Q: The target is the bacterial sporulation initiation factor Spo0A C-terminal domain-containing protein.

Target sequence: MRFLHACDKLGKKGRNNKEATMIIVKDRKNIELEWQVTEILHEFGVPAHLKGYGYIREAIMMLVEDMEIAHSITKVLYYDIAKKHGTTVSKVERSIRNAVEVSWARGNIEAFEKYFGYSIAGGRRKPCNSEYMVQIADRIRLNSMAC

Starting minibinder: EESEAELEELFASDDQDDQIDAYISRKDEIQREYRRSGGRDPRAARRARRRLRRLKDAALRALGLA

Co-folded model of the target and the binder:
Amino acid sequence: MRFLHACDKLGKKGRNNKEATMIIVKDRKNIELEWQVTEILHEFGVPAHLKGYGYIREAIMMLVEDMEIAHSITKVLYYDIAKKHGTTVSKVERSIRNAVEVSWARGNIEAFEKYFGYSIAGGRRKPCNSEYMVQIADRIRLNSMAC
Amino acid sequence: EESEAELEELFASDDQDDQIDAYISRKDEIQREYRRSGGRDPRAARRARRRLRRLKDAALRALGLA
Repeated sequence: MRFLHACDKLGKKGRNNKEATMIIVKDRKNIELEWQVTEILHEFGVPAHLKGYGYIREAIMMLVEDMEIAHSITKVLYYDIAKKHGTTVSKVERSIRNAVEVSWARGNIEAFEKYFGYSIAGGRRKPCNSEYMVQIADRIRLNSMAC
Repeated sequence: EESEAELEELFASDDQDDQIDAYISRKDEIQREYRRSGGRDPRAARRARRRLRRLKDAALRALGLA
């Protein structure tokens, strides 16, 4: 809404419509991504009232936008989330780890096999934080490319 | 084996991350105890599964998920 209002204030035909369209498309893509991630977290049984729920959703969205972050989870991903939320990297890691643990304990086997492959799901071993988040982000990126 | 009162006390904290840490720690203890048994005794396996199920159910209740 705010971006659309700012574009309308510029008042130029054509260019302003194209810029407004690009802003609307970007906002829709972010909203769609957040919906996709939220649905997957729901499938995985991540409780929405845990601190780690919000952190995981943000982390997955960041990884979808830039998978190179996967090489620097602690130094980039957790740091940025901790800074945004006024907390520490270790508390972010802890809350994400705990949310992953609860998700695995509640276990939707079909969802885990869909995203982690048969060998991991067949072993029933809990993934580490990076495996959990990167696998989900990678699947979202692949689905986007199939269009 | 753990009483229901002991399980409730284990998860008494108001901090959900503390509750989940307690779950993880106790789960690891139970699994270590079973692995020390060598995994050959079917009764030890059933006892470990029952303890893990009761622990999980208590943790989920404390988190408001059961």

Every structure and effect on binding discussed here is computed, not measured.

In the first round, is predicted binding better after the binder mutation I20→Y, or not?

A: Not. It's worse. In the starting design, I20 on helix 2 rests against the target's L50, N98, E101 and V102. With tyrosine there is no reliable docked arrangement, which suggests that its ring is too bulky for this enclosed spot.

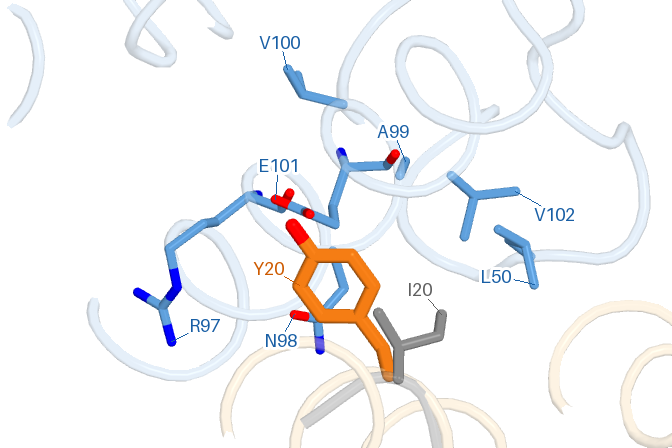
I20→Y overlaid on the earlier pose near target L50, N98, E101 and V102, with the old side chain gray, the new one orange and target residues blue. Here and below, any dashes link polar atoms that lie close in one sampled model; the text counts only contacts that most of the models share.

Q: Is I20→N together with L65→F predicted to be favourable or unfavourable?

A: Unfavourable. The binder's L65, in the tail after helix 3, lies against target P47, H49 and R106. Phenylalanine adds bulk there, while asparagine makes position 20 polar. The placement becomes uncertain, and either mutation could be responsible.

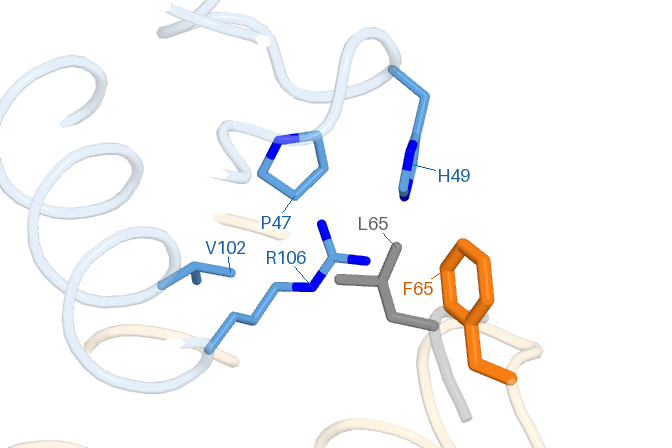
L65→F overlaid on the earlier pose near target P47, H49 and R106.

Q: Does L65→E retain, exceed or fall short of the starting design's predicted binding?

A: It falls short, and no dependable pose emerges. Glutamate could in principle pair with target R106, but leucine's nonpolar contact with that patch, including the ring of P47, seems to be worth more.

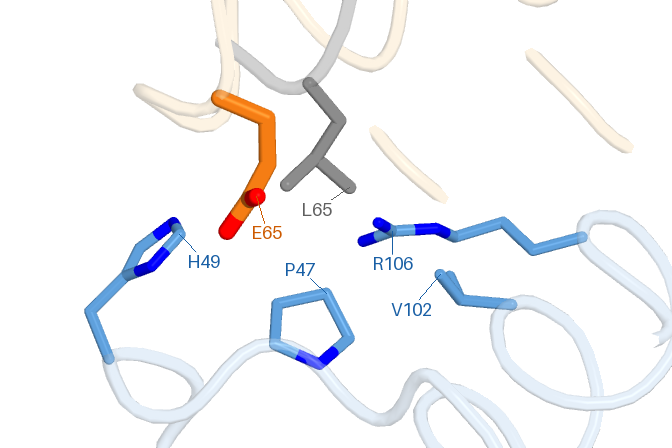
L65→E beside target P47, H49 and R106.

Q: Tell me plainly whether I24→L is expected to help or harm binding.

A: Harm. The binder's I24, on helix 2, leans on target E101, and with leucine the docking is uncertain. The two side chains are the same size, so the position of the branch may matter.

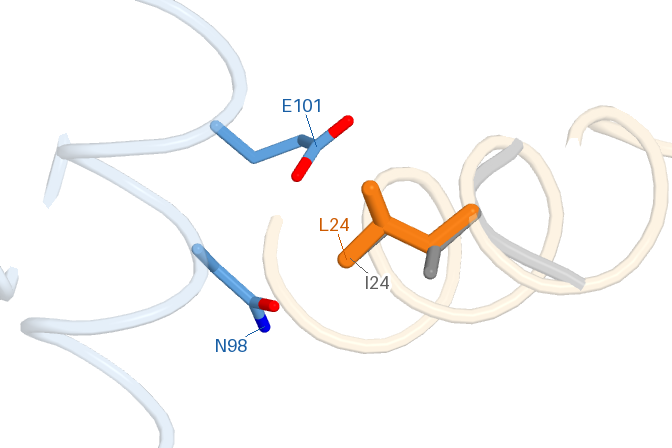
I24→L overlaid on the earlier pose near target N98 and E101.

Q: Is modelled binding better after D15→E with D18→R?

A: No, worse, with no trustworthy pose. The binder's loop residue D15 only grazes target R94, but D18 on helix 2 forms a salt bridge with it. Arginine would turn that attraction into repulsion, the likelier cause, though the mutations aren't tested separately.

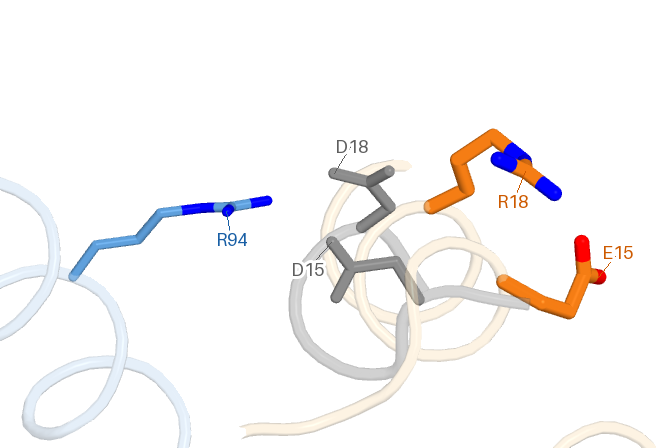
D18→R and D15→E overlaid on the earlier pose near target R94.

Q: How does the prediction rate I20→V with Q31→L, favourable or unfavourable?

A: Strongly favourable, and both are carried forward. The smaller V20 keeps contact with target N98, E101 and V102 while giving up L50, perhaps letting helix 2 sit more comfortably. Position 31, further along that helix, makes no lasting target contact before or after. The credit belongs to the pair.

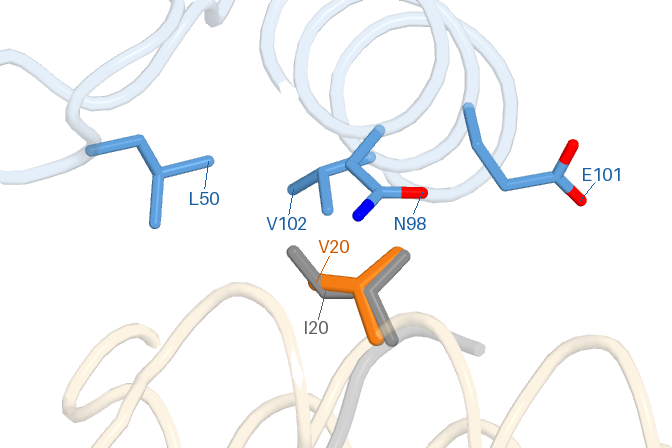
I20→V among target L50, N98, E101 and V102.

Q: Does S25→A retain, exceed or fall short of the best design so far in predicted binding?

A: It exceeds it and is kept. Contacts don't explain this, since neither residue engages the target steadily. Alanine favours helices more than serine does, so it may stabilise the binder's helix 2.

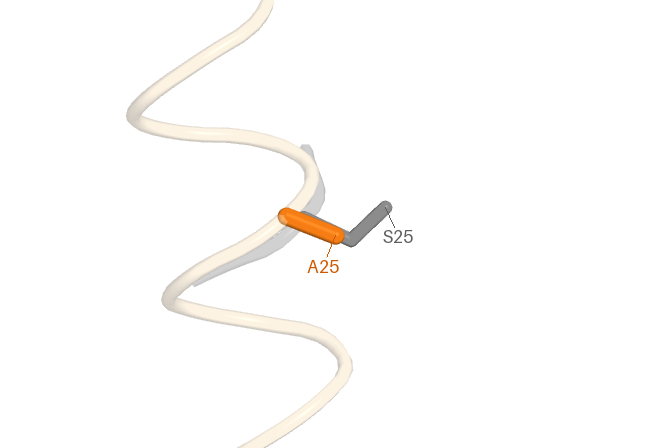
S25→A, with no target residue near enough to draw.

Q: Do V20→D and I24→W together help or harm computed binding?

A: They harm it severely, and the binder has no convincing placement. Both original residues touch target E101. Aspartate would bring a like charge beside it, and tryptophan would add a large ring, so either could be disruptive.

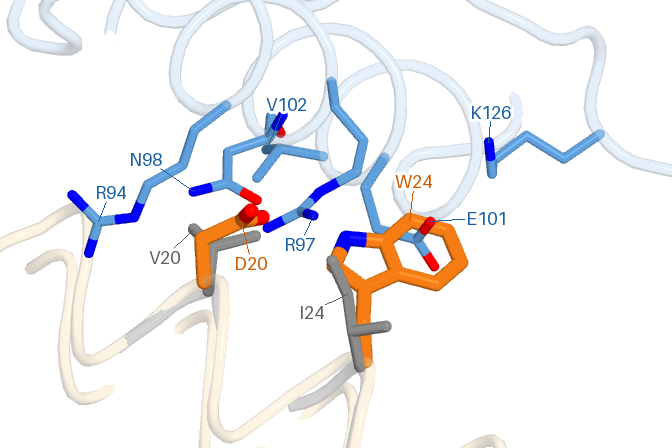
V20→D and I24→W overlaid on the earlier pose near target N98, E101 and V102.

Q: Is binding predicted to be better after L60→I?

A: No, far worse. The binder's L60 on helix 3 rests on target R106, and isoleucine loses that contact. Binder K56 also trades its packing on target A105 for a hydrogen bond to that residue's backbone, and binder D17 gains a backbone hydrogen bond to target R94. These additions apparently can't replace the lost packing.

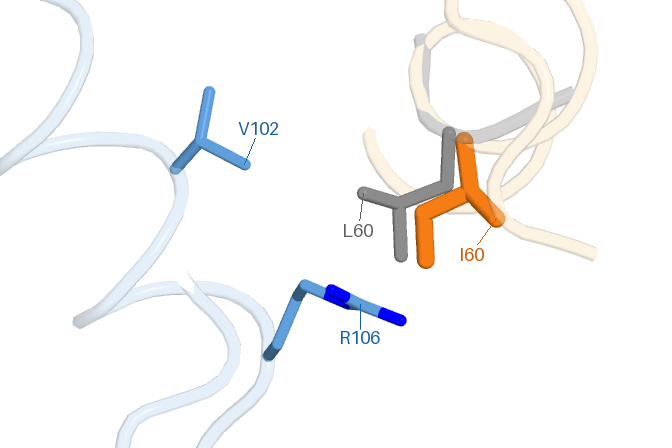
L60→I near target V102 and R106.

Q: Is K56→L favourable or unfavourable in the prediction?

A: Very unfavourable. Lysine on helix 3 lies against target A105, and with leucine the pose is unreliable. A nonpolar partner might seem to suit alanine, but lysine's flexible chain may cover it while keeping a charged tip in water.

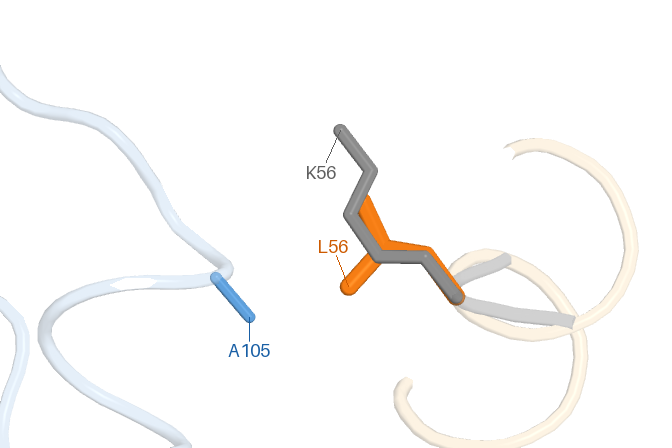
K56→L overlaid on the earlier pose near target A105.

Q: How does modelled binding with A59→M compare with the best design so far?

A: It exceeds it, so M59 is carried forward. Alanine on helix 3 has no steady target contact, whereas methionine reaches target V102, which the binder's L63 now touches too. The longer side chain probably fills a gap around this hydrophobic residue.

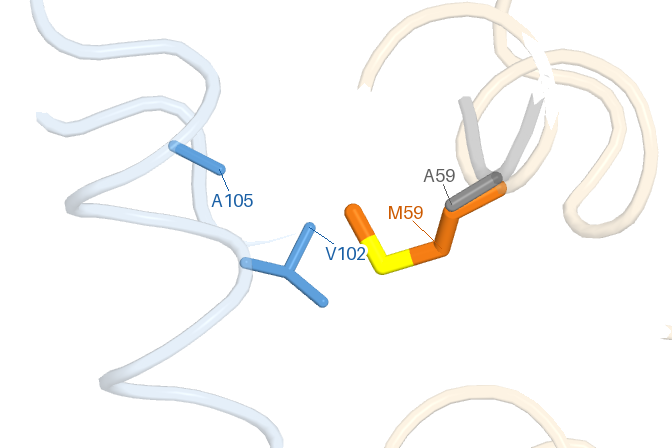
A59→M near target V102 and A105.

Q: Is K27→F with L63→T expected to help or harm?

A: Harm, by a wide margin, with the docking left in doubt. Phenylalanine can't make the salt bridge from binder K27 on helix 2 to target E101. Threonine is shorter and more polar than the leucine that covers target V102. Either loss could matter.

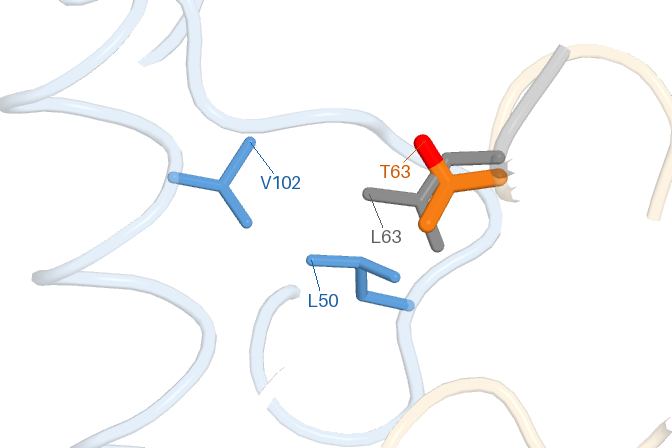
L63→T overlaid on the earlier pose near target L50 and V102.

Q: Is predicted binding better after Y23→F?

A: Not better; about unchanged, so Y23 stays. Both rings rest on target E101 from helix 2, suggesting that the hydroxyl contributes little. Binder D17 stops packing on target R94, at no evident cost.

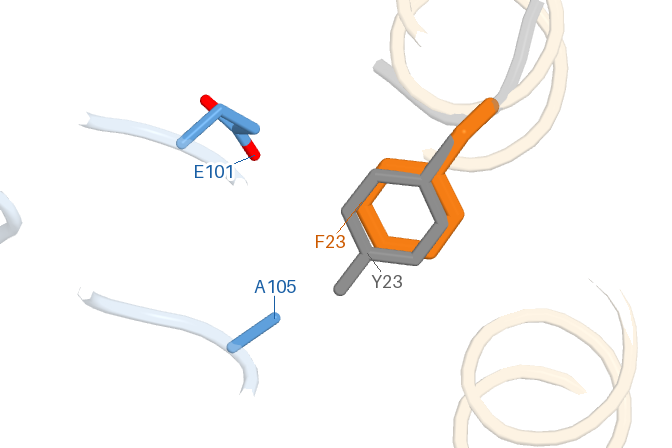
Y23→F near target E101 and A105.

Q: Does Y23→K with L65→W come out favourable or unfavourable for computed binding?

A: Highly unfavourable, and no credible pose remains. Lysine could pair with target E101 but removes the ring lying against it. Tryptophan may be too large for the place L65 now occupies against target P47 and R106. Their effects can't be separated.

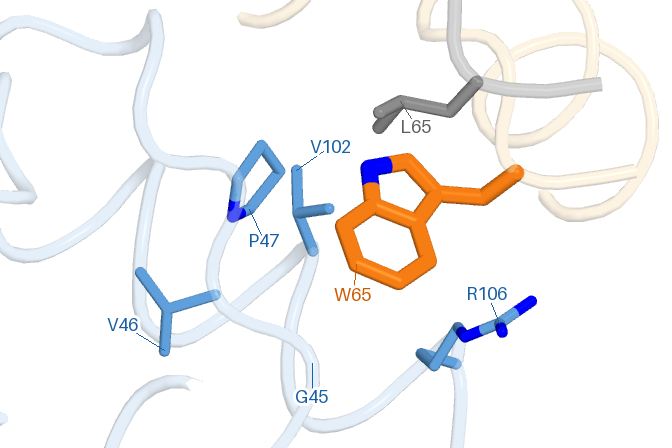
L65→W near target P47, V102 and R106.

Q: Does D28→R retain, exceed or fall short of the predicted binding of the best design so far?

A: It retains it, and the mutation isn't adopted. Neither side chain at this helix 2 position holds a contact with the target, which probably explains why reversing the charge matters so little.

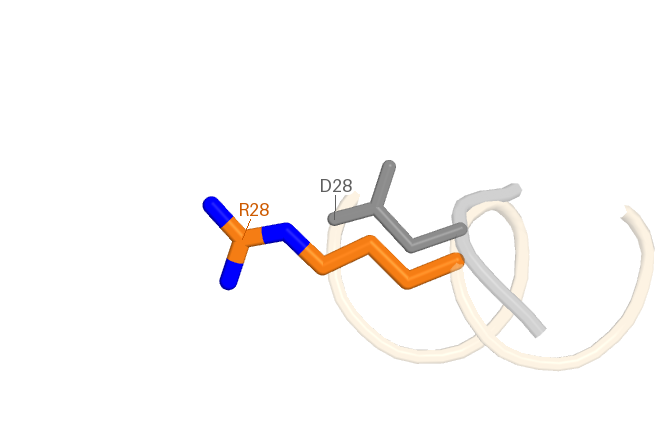
D28→R, with no target residue close enough to show.

Q: Does L65→D help or harm in the prediction?

A: It harms. Aspartate loses target P47 and only brushes R106. Binder L60 picks up target A105, but binder D17 loses its packing on target R94 and S95 and its hydrogen bond to S95. As with glutamate, an acid seems a poor substitute for leucine's nonpolar surface.

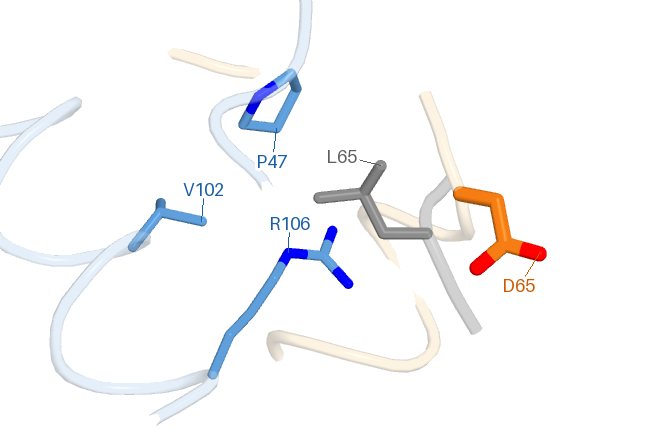
L65→D near target P47, V102 and R106.

Q: Is modelled binding better after K56→F?

A: No, much worse. The ring touches target R106 as well as A105, and binder Q16 gains a hydrogen bond to the backbone of target H49. However, binder L63 leaves target V102, binder L65 leaves target R106, and a salt bridge from binder D21 to target R97 breaks. Like leucine, phenylalanine may fit less well than flexible, charged lysine.

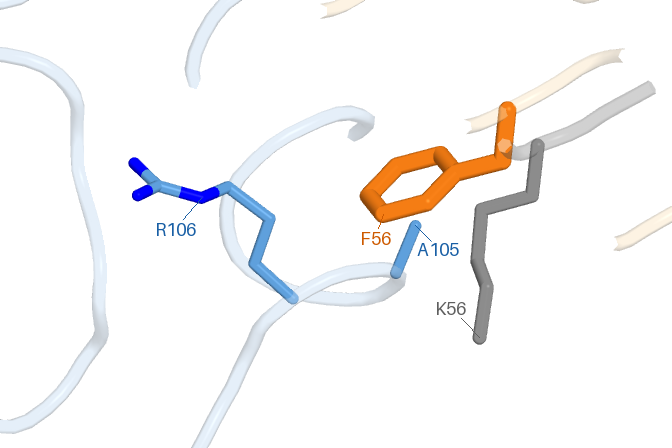
K56→F beside target A105 and R106.

Q: Is D17→Q with V20→L predicted to be favourable or unfavourable?

A: Strongly unfavourable. The binder's D17, early in helix 2, nestles against target R94 and S95 and hydrogen bonds to S95 and N98. Glutamine keeps only hydrogen bonding to N98. Leucine reaches target L50 but loses E101. Binder Q16 gains a hydrogen bond to target H49, while binder D21 loses its bridge to target R97. The weakened polar network is a plausible cause, though both mutations may contribute.

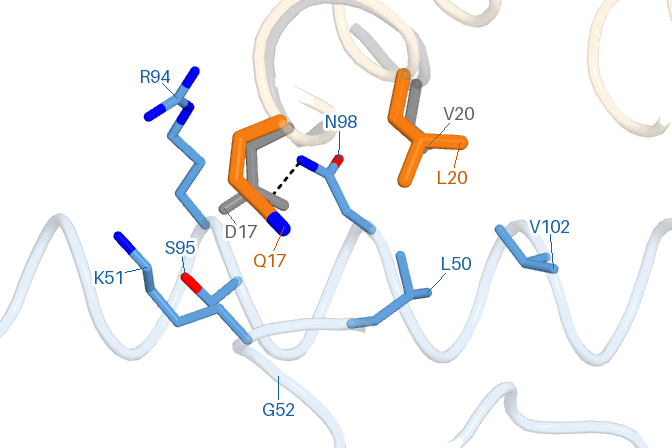
D17→Q and V20→L near target L50, R94, S95, N98 and V102.

Q: Does V20→E with D21→E match the best design so far in computed binding?

A: It falls far short, without a reliable pose. The binder's D21 on helix 2 forms salt bridges with target R94 and R97 and hydrogen bonds to N98. Glutamate keeps the charge but may overreach, while E20 puts a charge where valine meets target V102 and E101. Neither can be singled out.

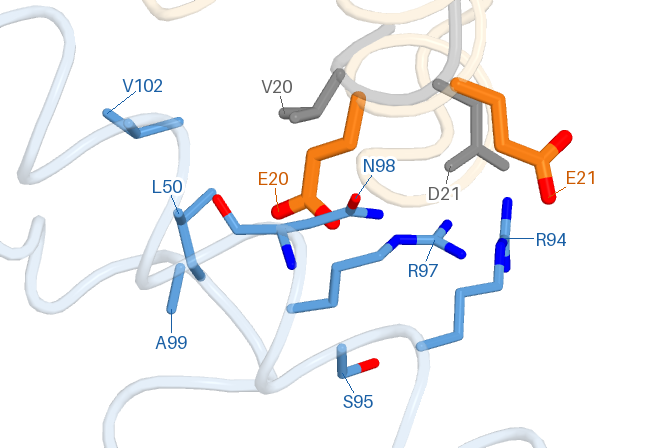
V20→E and D21→E overlaid on the earlier pose near target R94, R97, N98 and V102.

Q: Which design is best overall?

A: The one carrying I20→V, S25→A, Q31→L and A59→M. It is predicted to bind far better than the start, and its interface is modelled with confidence.

Final sequence: EESEAELEELFASDDQDDQVDAYIARKDEILREYRRSGGRDPRAARRARRRLRRLKDAMLRALGLA

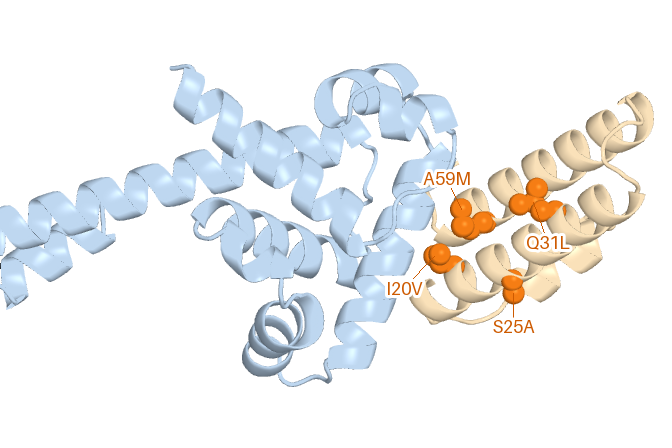
The final complex, with the target pale blue, the binder pale orange and the side chains that differ from the start as orange spheres.

Q: What does this target want from a binder?

A: On helix 2, the predictions favour aspartates at 17, 18 and 21 facing the target's R94, S95, R97 and N98. They also favour a compact valine at 20 against target V102, with an aromatic ring at 23, isoleucine at 24 and lysine at 27 around target E101. The support for the aspartates, V20 and K27 comes from contacts and paired mutations, so their individual importance is less certain.

On helix 3 and the tail, they favour lysine at 56 over target A105, methionine at 59 and leucine at 63 over target V102, and leucines at 60 and 65 against target R106, with the latter also covering P47. Away from the interface, alanine at 25 is preferred to serine.

The predictions argue against bulk or charge at binder position 20, acids at 65, leucine or phenylalanine at 56, and swapping leucine and isoleucine at 24 or 60, where shape appears to matter even when size stays the same.